Antibody variants against a TusA-related sulfurtransferase

The site on this TusA-related sulfurtransferase posed a problem of mixed chemistry. Aromatic and aliphatic side chains lay among lysines and an aspartate, on a surface built from helices and loops. An antibody covering it had to displace water from the nonpolar groups without stranding the charges beside them.

The target sequence: MADRVLDYSGLKCPYPILKLSAQYPQFKQGEIIEVIGDCPTFEKDIKAWCQKLGKPILNIEKQGNKLKVTIRI

The starting antibody Fv: VH: EVQLVQSGAEVKKPGESLKISCKGSGYTSTNIIIGWVRQMPGKGLEWMGIIHLDIDVIRYSPSFQGQVTISADKSITTAYLQWSSLKASDTAMYYCARLKLIENILVVDLWGQGTLVTVSS VL: DIVMTQTPLSSPVTLGQPASISCRSSQSLVDVGGKNALSWLQQRPGQPPRLLIYEASKQDSGVPDRFSGSGAGTDFTLKISRVEAEDVGVYYCMQTYESPLTFGGGTKVEIK

Co-folded model of the target and the binder:
């Protein structure tokens, strides 16, 4: 089970990644987070964020028009 | 204390290039989001665009897309605003400002002192 | 883009009297958490803007109690209960609901 679920559905890009990045200092190392979004650049932005910070993506799951990305902090 | 310190005033001629800076101090080292704002003489505030210093996300307001370049050097916590060829209509005060997440809402909570750019023959 | 409409354009007030500034957005600013992504800024003459109110009604640190914000959705109000000489300047609403961020046209408060 994820330690945090961050639902950014309905937000226009790039707000999901801006909010995620701004909230990141509150996360503890090793936490499992799920990030949900549905805007056009969401997947690209979250992959870039994870790559830049060295955070592994554990799963990417399609949920209708939304994408759920599971990340270990 | 947390501050945004901008580079000094500039007097330029049309056609010249210019790069102005906004340096942050007193931050933690991550998740710095900086926006640029133009204020033409006697006019209101206009959002130009934003940059996330850590993840290279840059977004321009439509009227500024292709007119300026926003960039950053994250190693010194500095954002930049740049013109390749200035016009007289670029005469304005330019502010940098920080976006911070407060109670799950992004808020512009901190402003630089401003950089006056004057472009005249 | 979200259009922010401010009224009045100018608000001359007698020292010690209240001032009221209106801001209307072209769409709802209510975030998924039920909070309004609306801020009020003060710009004193010759100074950069300063945050006064965030989330429509919450005072930033160090802001005098005479400044209050109210409203939700598309209609917001900034009130100054007793205008002081130091309150002269231009007040802006701004939305941070979506990119690009946008400002109201500004309201000049001055002592008459």

All structures and outcomes here were computed, and none was checked by experiment. Numbering runs sequentially along each chain and follows no antibody scheme. Binder residues are marked heavy-chain or light-chain, and their partners belong to the target. The starting design served as the current lead until a variant displaced it.

With light-chain glycine 33 changed to serine, binding was predicted to stay about flat. Neither residue at this CDR-L1 position made a lasting contact with the target, so the added hydroxyl had no evident partner. Elsewhere, heavy-chain Leu101 gained target Tyr15 and Leu18 while heavy-chain Val57 lost Pro14, part of a reshuffle with no net benefit. The substitution was not kept.

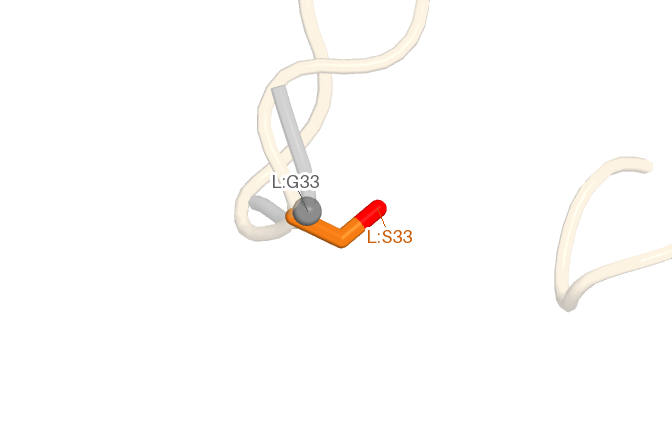
Light-chain glycine 33 to serine, with the old binder laid onto the new pose, the old side chain gray and the new one orange; target residues, blue in close-ups, were too distant to be drawn here. Only one of the repeated predictions is pictured each time, with dashes for its possible hydrogen bonds; only those that persist from model to model count as bonds in the text.

The expected effect on affinity of light-chain tyrosine 97 to lysine was negligible. The tyrosine, in CDR-L3, only grazed target Tyr15, and the lysine did the same. Exchanging a ring for a flexible cation probably mattered little because neither was much engaged. The current lead stood.

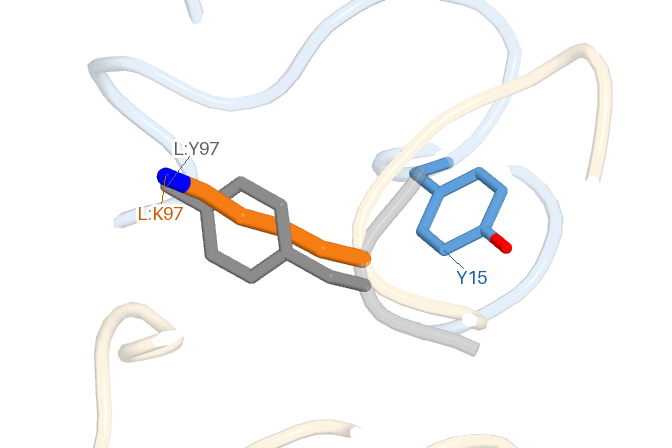
Light-chain tyrosine 97 to lysine, beside target Tyr15.

The variant combining light-chain threonine 96 to tyrosine and glutamate 98 to tryptophan had a predicted affinity far below that of the current lead. In CDR-L3, the threonine had hydrogen-bonded through its backbone to target Tyr15, and the glutamate had formed a salt bridge with Lys12. The new complex could not be placed reliably, so its contacts were unknown. Crowding by the large rings and loss of the charge pair were both plausible causes, but neither substitution was tested alone. Both were dropped.

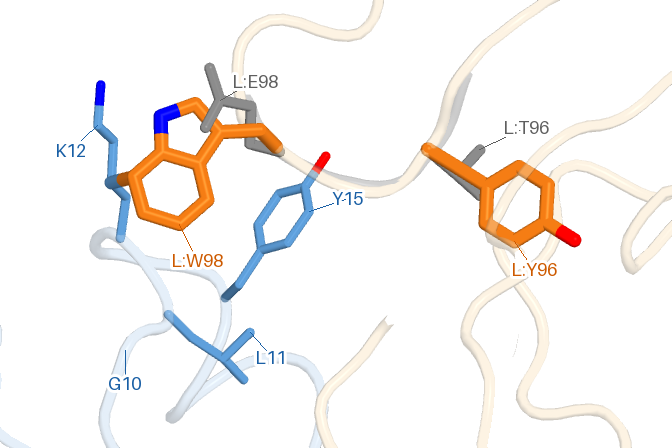
Light-chain threonine 96 to tyrosine and glutamate 98 to tryptophan, with target Gly10, Leu11, Lys12 and Tyr15.

Per the model, heavy-chain valine 57 to leucine probably enhanced recognition of the target. This CDR-H2 position rested against target Pro14 before and after, and the longer leucine may have fitted the nonpolar proline ring more closely. Other contacts moved too: heavy-chain Asn31 gained a hydrogen bond to the Ala22 backbone and light-chain Val32 met Gly10, while heavy-chain Ile55 left Ile17. The benefit therefore need not have been wholly local. This variant became the current lead.

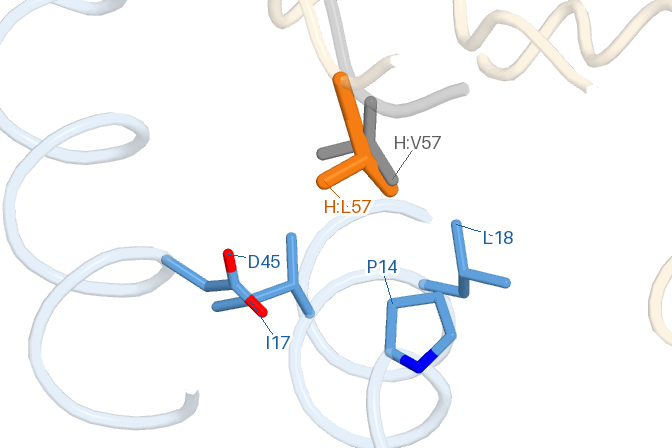
Heavy-chain valine 57 to leucine, with target Pro14, Ile17, Leu18 and Asp45.

The model suggested that light-chain valine 32 to threonine left affinity about where it was. Both side chains lay against target Gly10 and Leu11 from CDR-L1. Threonine has nearly the shape of valine, with a hydroxyl replacing a methyl, and this target loop appeared indifferent to the difference. The valine was retained.

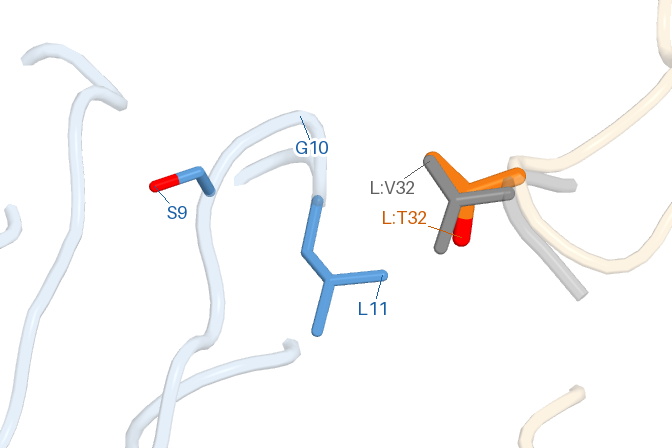
Light-chain valine 32 to threonine, with target Ser9, Gly10 and Leu11.

When heavy-chain isoleucine 55 to asparagine and light-chain tyrosine 97 to arginine were applied together, predicted binding went down sharply. The isoleucine, in CDR-H2, had leaned on target Trp49, whereas the asparagine hydrogen-bonded to Ser21 and touched Lys52. The tyrosine, which in the current lead lay along Lys12, gave way to an arginine that only brushed Leu11 and Tyr15. Lost nonpolar contact and a new positive charge near a target lysine could each have contributed, and this variant could not separate them. Neither was carried forward.

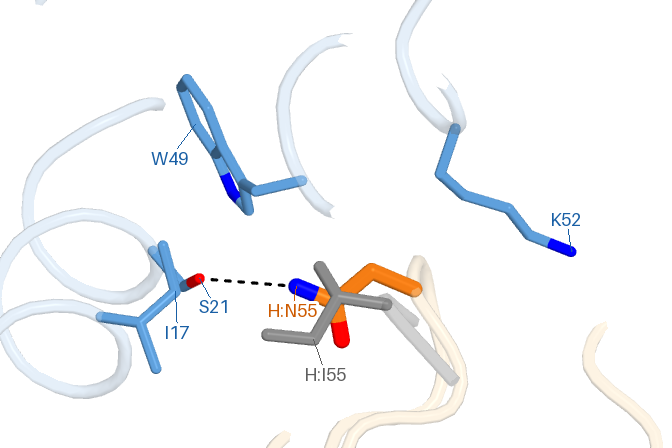
Heavy-chain isoleucine 55 to asparagine, with target Ile17, Ser21, Trp49 and Lys52.

With heavy-chain aspartate 54 to proline and leucine 106 to aspartate, the variant's modelled affinity sank far below the current lead's. The original aspartate, in CDR-H2, had scarcely reached target Lys52. The leucine, in CDR-H3, had covered Tyr15 and Leu18 and made a backbone hydrogen bond to Tyr15. No trustworthy arrangement of the new complex emerged. A carboxylate would be costly to bury on that nonpolar patch, although the proline could also have distorted its own loop. The pair was discarded.

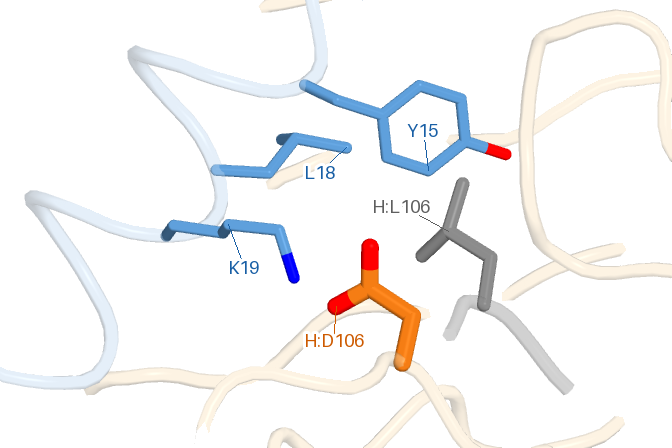
Heavy-chain leucine 106 to aspartate, with target Tyr15, Leu18 and Lys19.

According to the model, heavy-chain leucine 101 to glutamine probably impaired recognition. The leucine had reached from CDR-H3 onto target Tyr15 and Lys19. The glutamine settled farther along, against Ala22 and Gln23, and the antibody shifted on the target, losing light-chain contacts with Gly10 and Lys12. An amide was presumably a poorer match for a tyrosine ring and the hydrocarbon stem of a lysine. The leucine stayed.

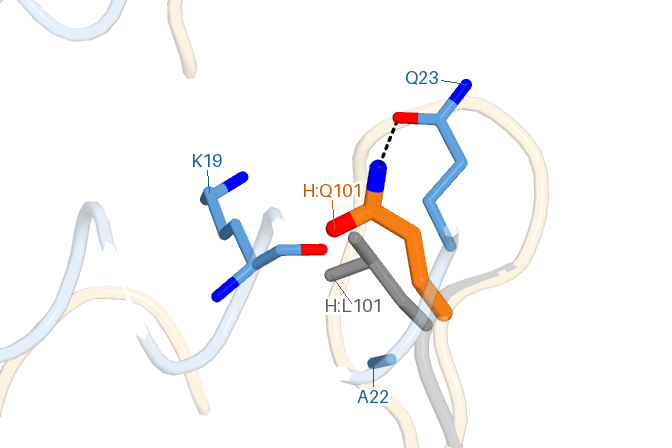
Heavy-chain leucine 101 to glutamine, with target Lys19, Ala22 and Gln23 and the old binder laid onto the new pose.

The model indicated that heavy-chain leucine 101 to threonine left affinity much lower than before. The short polar residue gave up target Tyr15, touched Ala22 and Gln23, and formed hydrogen bonds to the Lys19 backbone and, through its own backbone, to Gln26. The antibody again moved, and the salt bridge from heavy-chain Arg59 to Asp45 broke. New hydrogen bonds apparently could not replace a nonpolar side chain long enough to reach Tyr15. The current lead was unchanged.

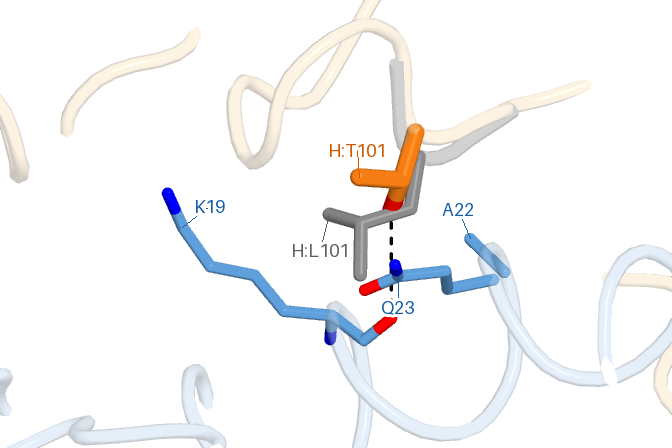
Heavy-chain leucine 101 to threonine, with target Lys19, Ala22 and Gln23 and the old binder superposed on the new pose.

Once heavy-chain leucine 57 was changed to aspartate, binding was predicted to go down. The leucine's contact with target Pro14 disappeared, and the aspartate merely skimmed Ile17. A proline ring offers a carboxylate nothing in return for shedding water. The order of leucine, then valine, then aspartate suggested that this position rewarded nonpolar surface. The substitution was rejected.

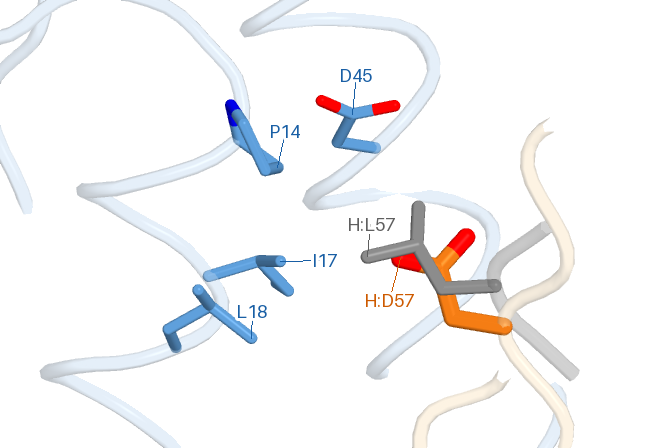
Heavy-chain leucine 57 to aspartate, with target Pro14, Ile17, Leu18 and Asp45.

The computed effect on affinity of heavy-chain isoleucine 55 to asparagine, now on its own, was detrimental. The asparagine still touched target Trp49 and added a hydrogen bond to Ser21, but heavy-chain Leu57 lost Pro14. The indole probably suited a hydrocarbon neighbour better than an amide. The loss was smaller than when light-chain Arg97 accompanied it, implying that the arginine had added harm in that pairing. The isoleucine was kept.

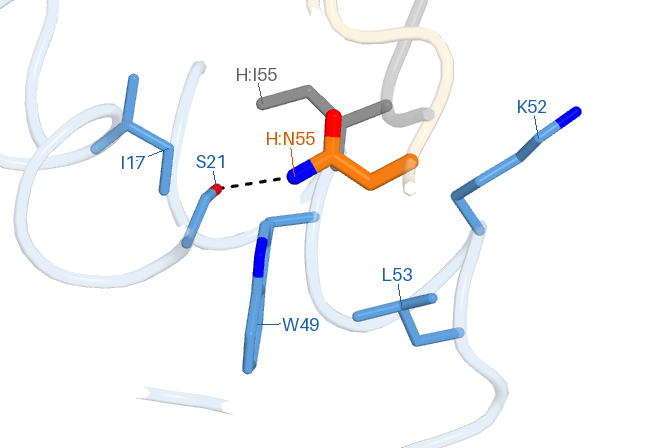
Heavy-chain isoleucine 55 to asparagine, with target Ile17, Ser21, Trp49, Lys52 and Leu53.

For the variant with heavy-chain leucine 101 to methionine and light-chain threonine 96 to leucine, predicted affinity rose above that of the current lead. The methionine held target Tyr15 and Lys19 and also reached Leu18. Unlike glutamine or threonine at that position, it offered a nonpolar chain, flexible enough to lie along the helix. Light-chain Leu96 preserved the backbone hydrogen bond to Tyr15, which required no side-chain hydroxyl. The broader contact was a plausible explanation, but the credit could not be assigned to either substitution. Both entered the current lead.

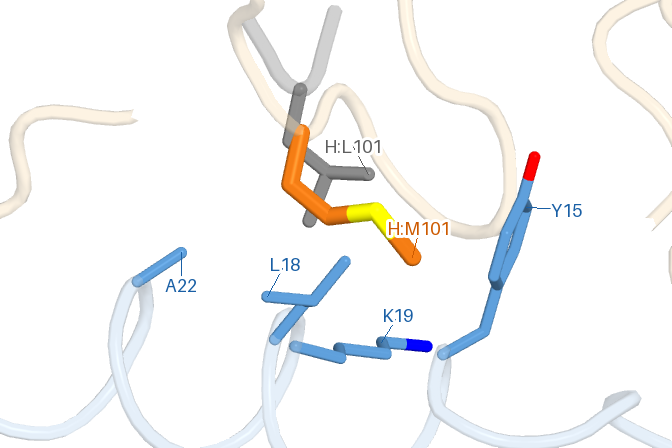
Heavy-chain leucine 101 to methionine, with target Tyr15, Leu18, Lys19 and Ala22.

Per the model, light-chain serine 99 to leucine probably improved recognition. The small CDR-L3 serine had hardly met target Cys13 and Pro14, whereas the leucine sat against both Pro14 and Tyr15. It seemed to cover ring surfaces that serine had left underused, enough to outweigh a lost contact between heavy-chain Leu57 and Leu18. This variant became the current lead.

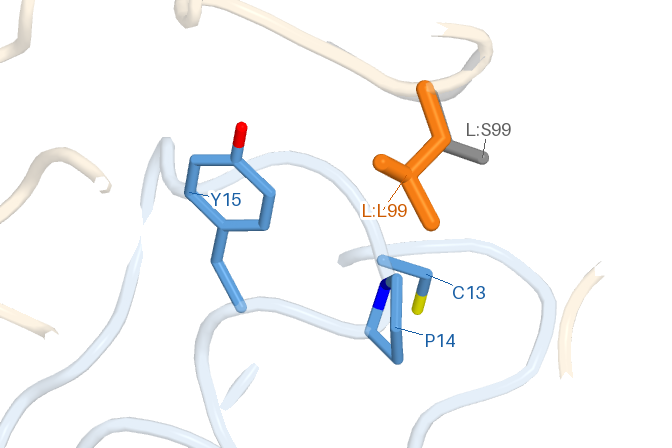
Light-chain serine 99 to leucine, with target Cys13, Pro14 and Tyr15.

The model suggested that heavy-chain glutamate 103 to aspartate left affinity essentially unchanged. Both acids made only glancing contact with target Lys19 from CDR-H3. Shortening the side chain preserved the charge and had no firm interaction to disturb. The glutamate remained.

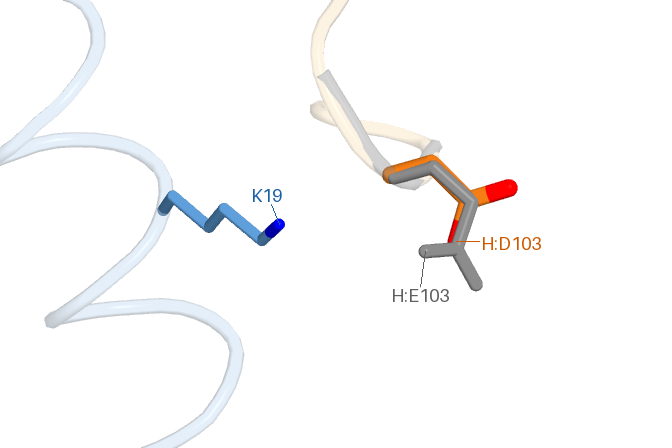
Heavy-chain glutamate 103 to aspartate, beside target Lys19.

With heavy-chain arginine 59 changed to glutamine, predicted binding fell steeply. The CDR-H2 arginine had both lain against target Pro14 and formed a salt bridge with Asp45, and the neutral glutamine kept only the proline contact. The antibody shifted, heavy-chain Asp56 lost its salt bridge with Lys52, and heavy-chain Met101 left Tyr15 and Leu18. The charge pair with Asp45 thus appeared to help hold the wider interface in register. The arginine was retained.

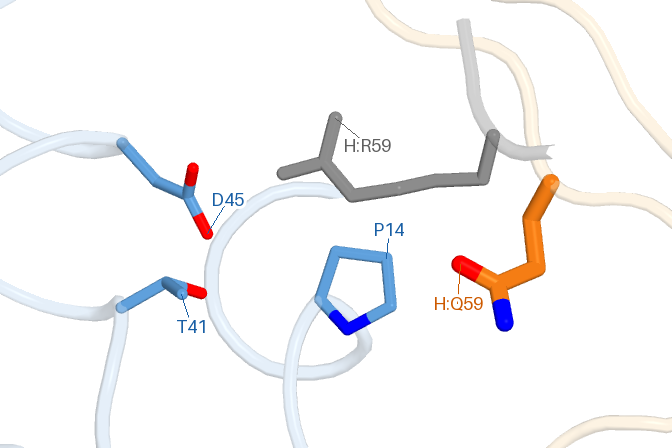
Heavy-chain arginine 59 to glutamine, with target Pro14, Thr41 and Asp45.

No appreciable effect on affinity was expected from light-chain tyrosine 97 to tryptophan. Either ring rested on target Lys12, and the larger indole found no additional partner. The current lead kept its tyrosine.

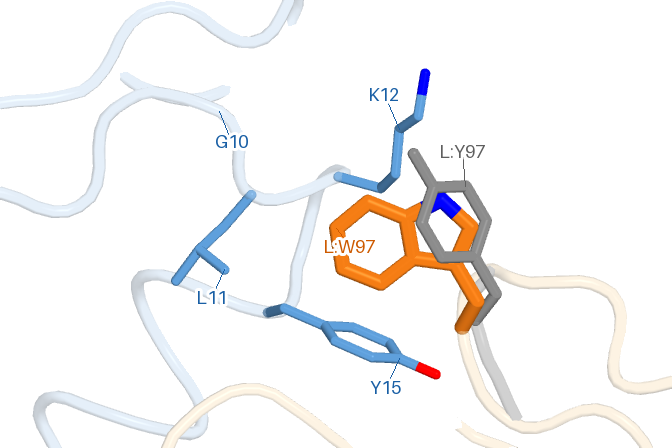
Light-chain tyrosine 97 to tryptophan, with target Gly10, Leu11, Lys12 and Tyr15.

The best design overall carried heavy-chain valine 57 to leucine and leucine 101 to methionine, together with light-chain threonine 96 to leucine and serine 99 to leucine. It was predicted to bind far better than the starting design, and its interface was modelled with confidence.

Its sequence: VH: EVQLVQSGAEVKKPGESLKISCKGSGYTSTNIIIGWVRQMPGKGLEWMGIIHLDIDLIRYSPSFQGQVTISADKSITTAYLQWSSLKASDTAMYYCARLKMIENILVVDLWGQGTLVTVSS VL: DIVMTQTPLSSPVTLGQPASISCRSSQSLVDVGGKNALSWLQQRPGQPPRLLIYEASKQDSGVPDRFSGSGAGTDFTLKISRVEAEDVGVYYCMQLYELPLTFGGGTKVEIK

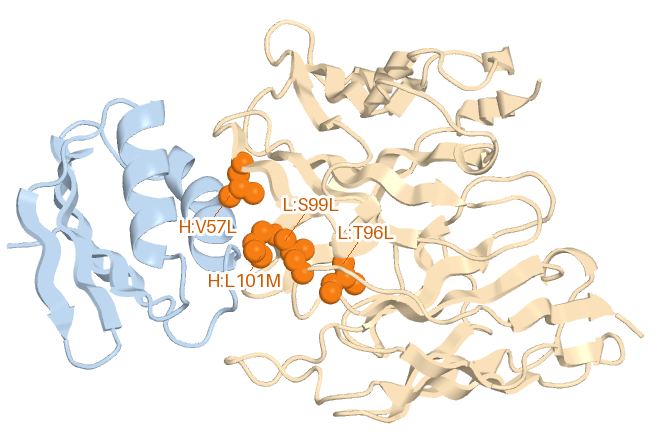
The whole final complex, with the target pale blue, the binder pale orange and the side chains that differ from the start as orange spheres.

The predictions favored sizeable nonpolar side chains over target Pro14, Tyr15 and Leu18. Heavy-chain Leu57 and light-chain Leu99 covered the proline, heavy-chain Met101 and Leu106 covered the tyrosine and leucine, and heavy-chain Ile55 extended the nonpolar contact to Trp49. Around this centre, they favored arginine at heavy-chain 59, paired with Asp45. The modelled interface also included a salt bridge from heavy-chain Asp56 to Lys52 and hydrogen bonds from heavy-chain Asn31 to the Ser21 backbone, heavy-chain Asn104 to Lys19, and the light-chain Leu96 backbone to Tyr15, though none of these was tested in isolation.

The predictions disfavored the polar or charged replacements tried at heavy-chain 55, 57 and 101, even those that made new hydrogen bonds, as well as loss of the charge at heavy-chain 59. Evidence from pairs alone argued against bulky aromatics at light-chain 96 and 98, heavy-chain Pro54 with Asp106, and light-chain Arg97. The single substitutions at light-chain 32, 33 and 97 and heavy-chain 103 made little difference. Above all, the predictions favored fuller hydrophobic cover of the central patch with the salt bridge to target Asp45 intact.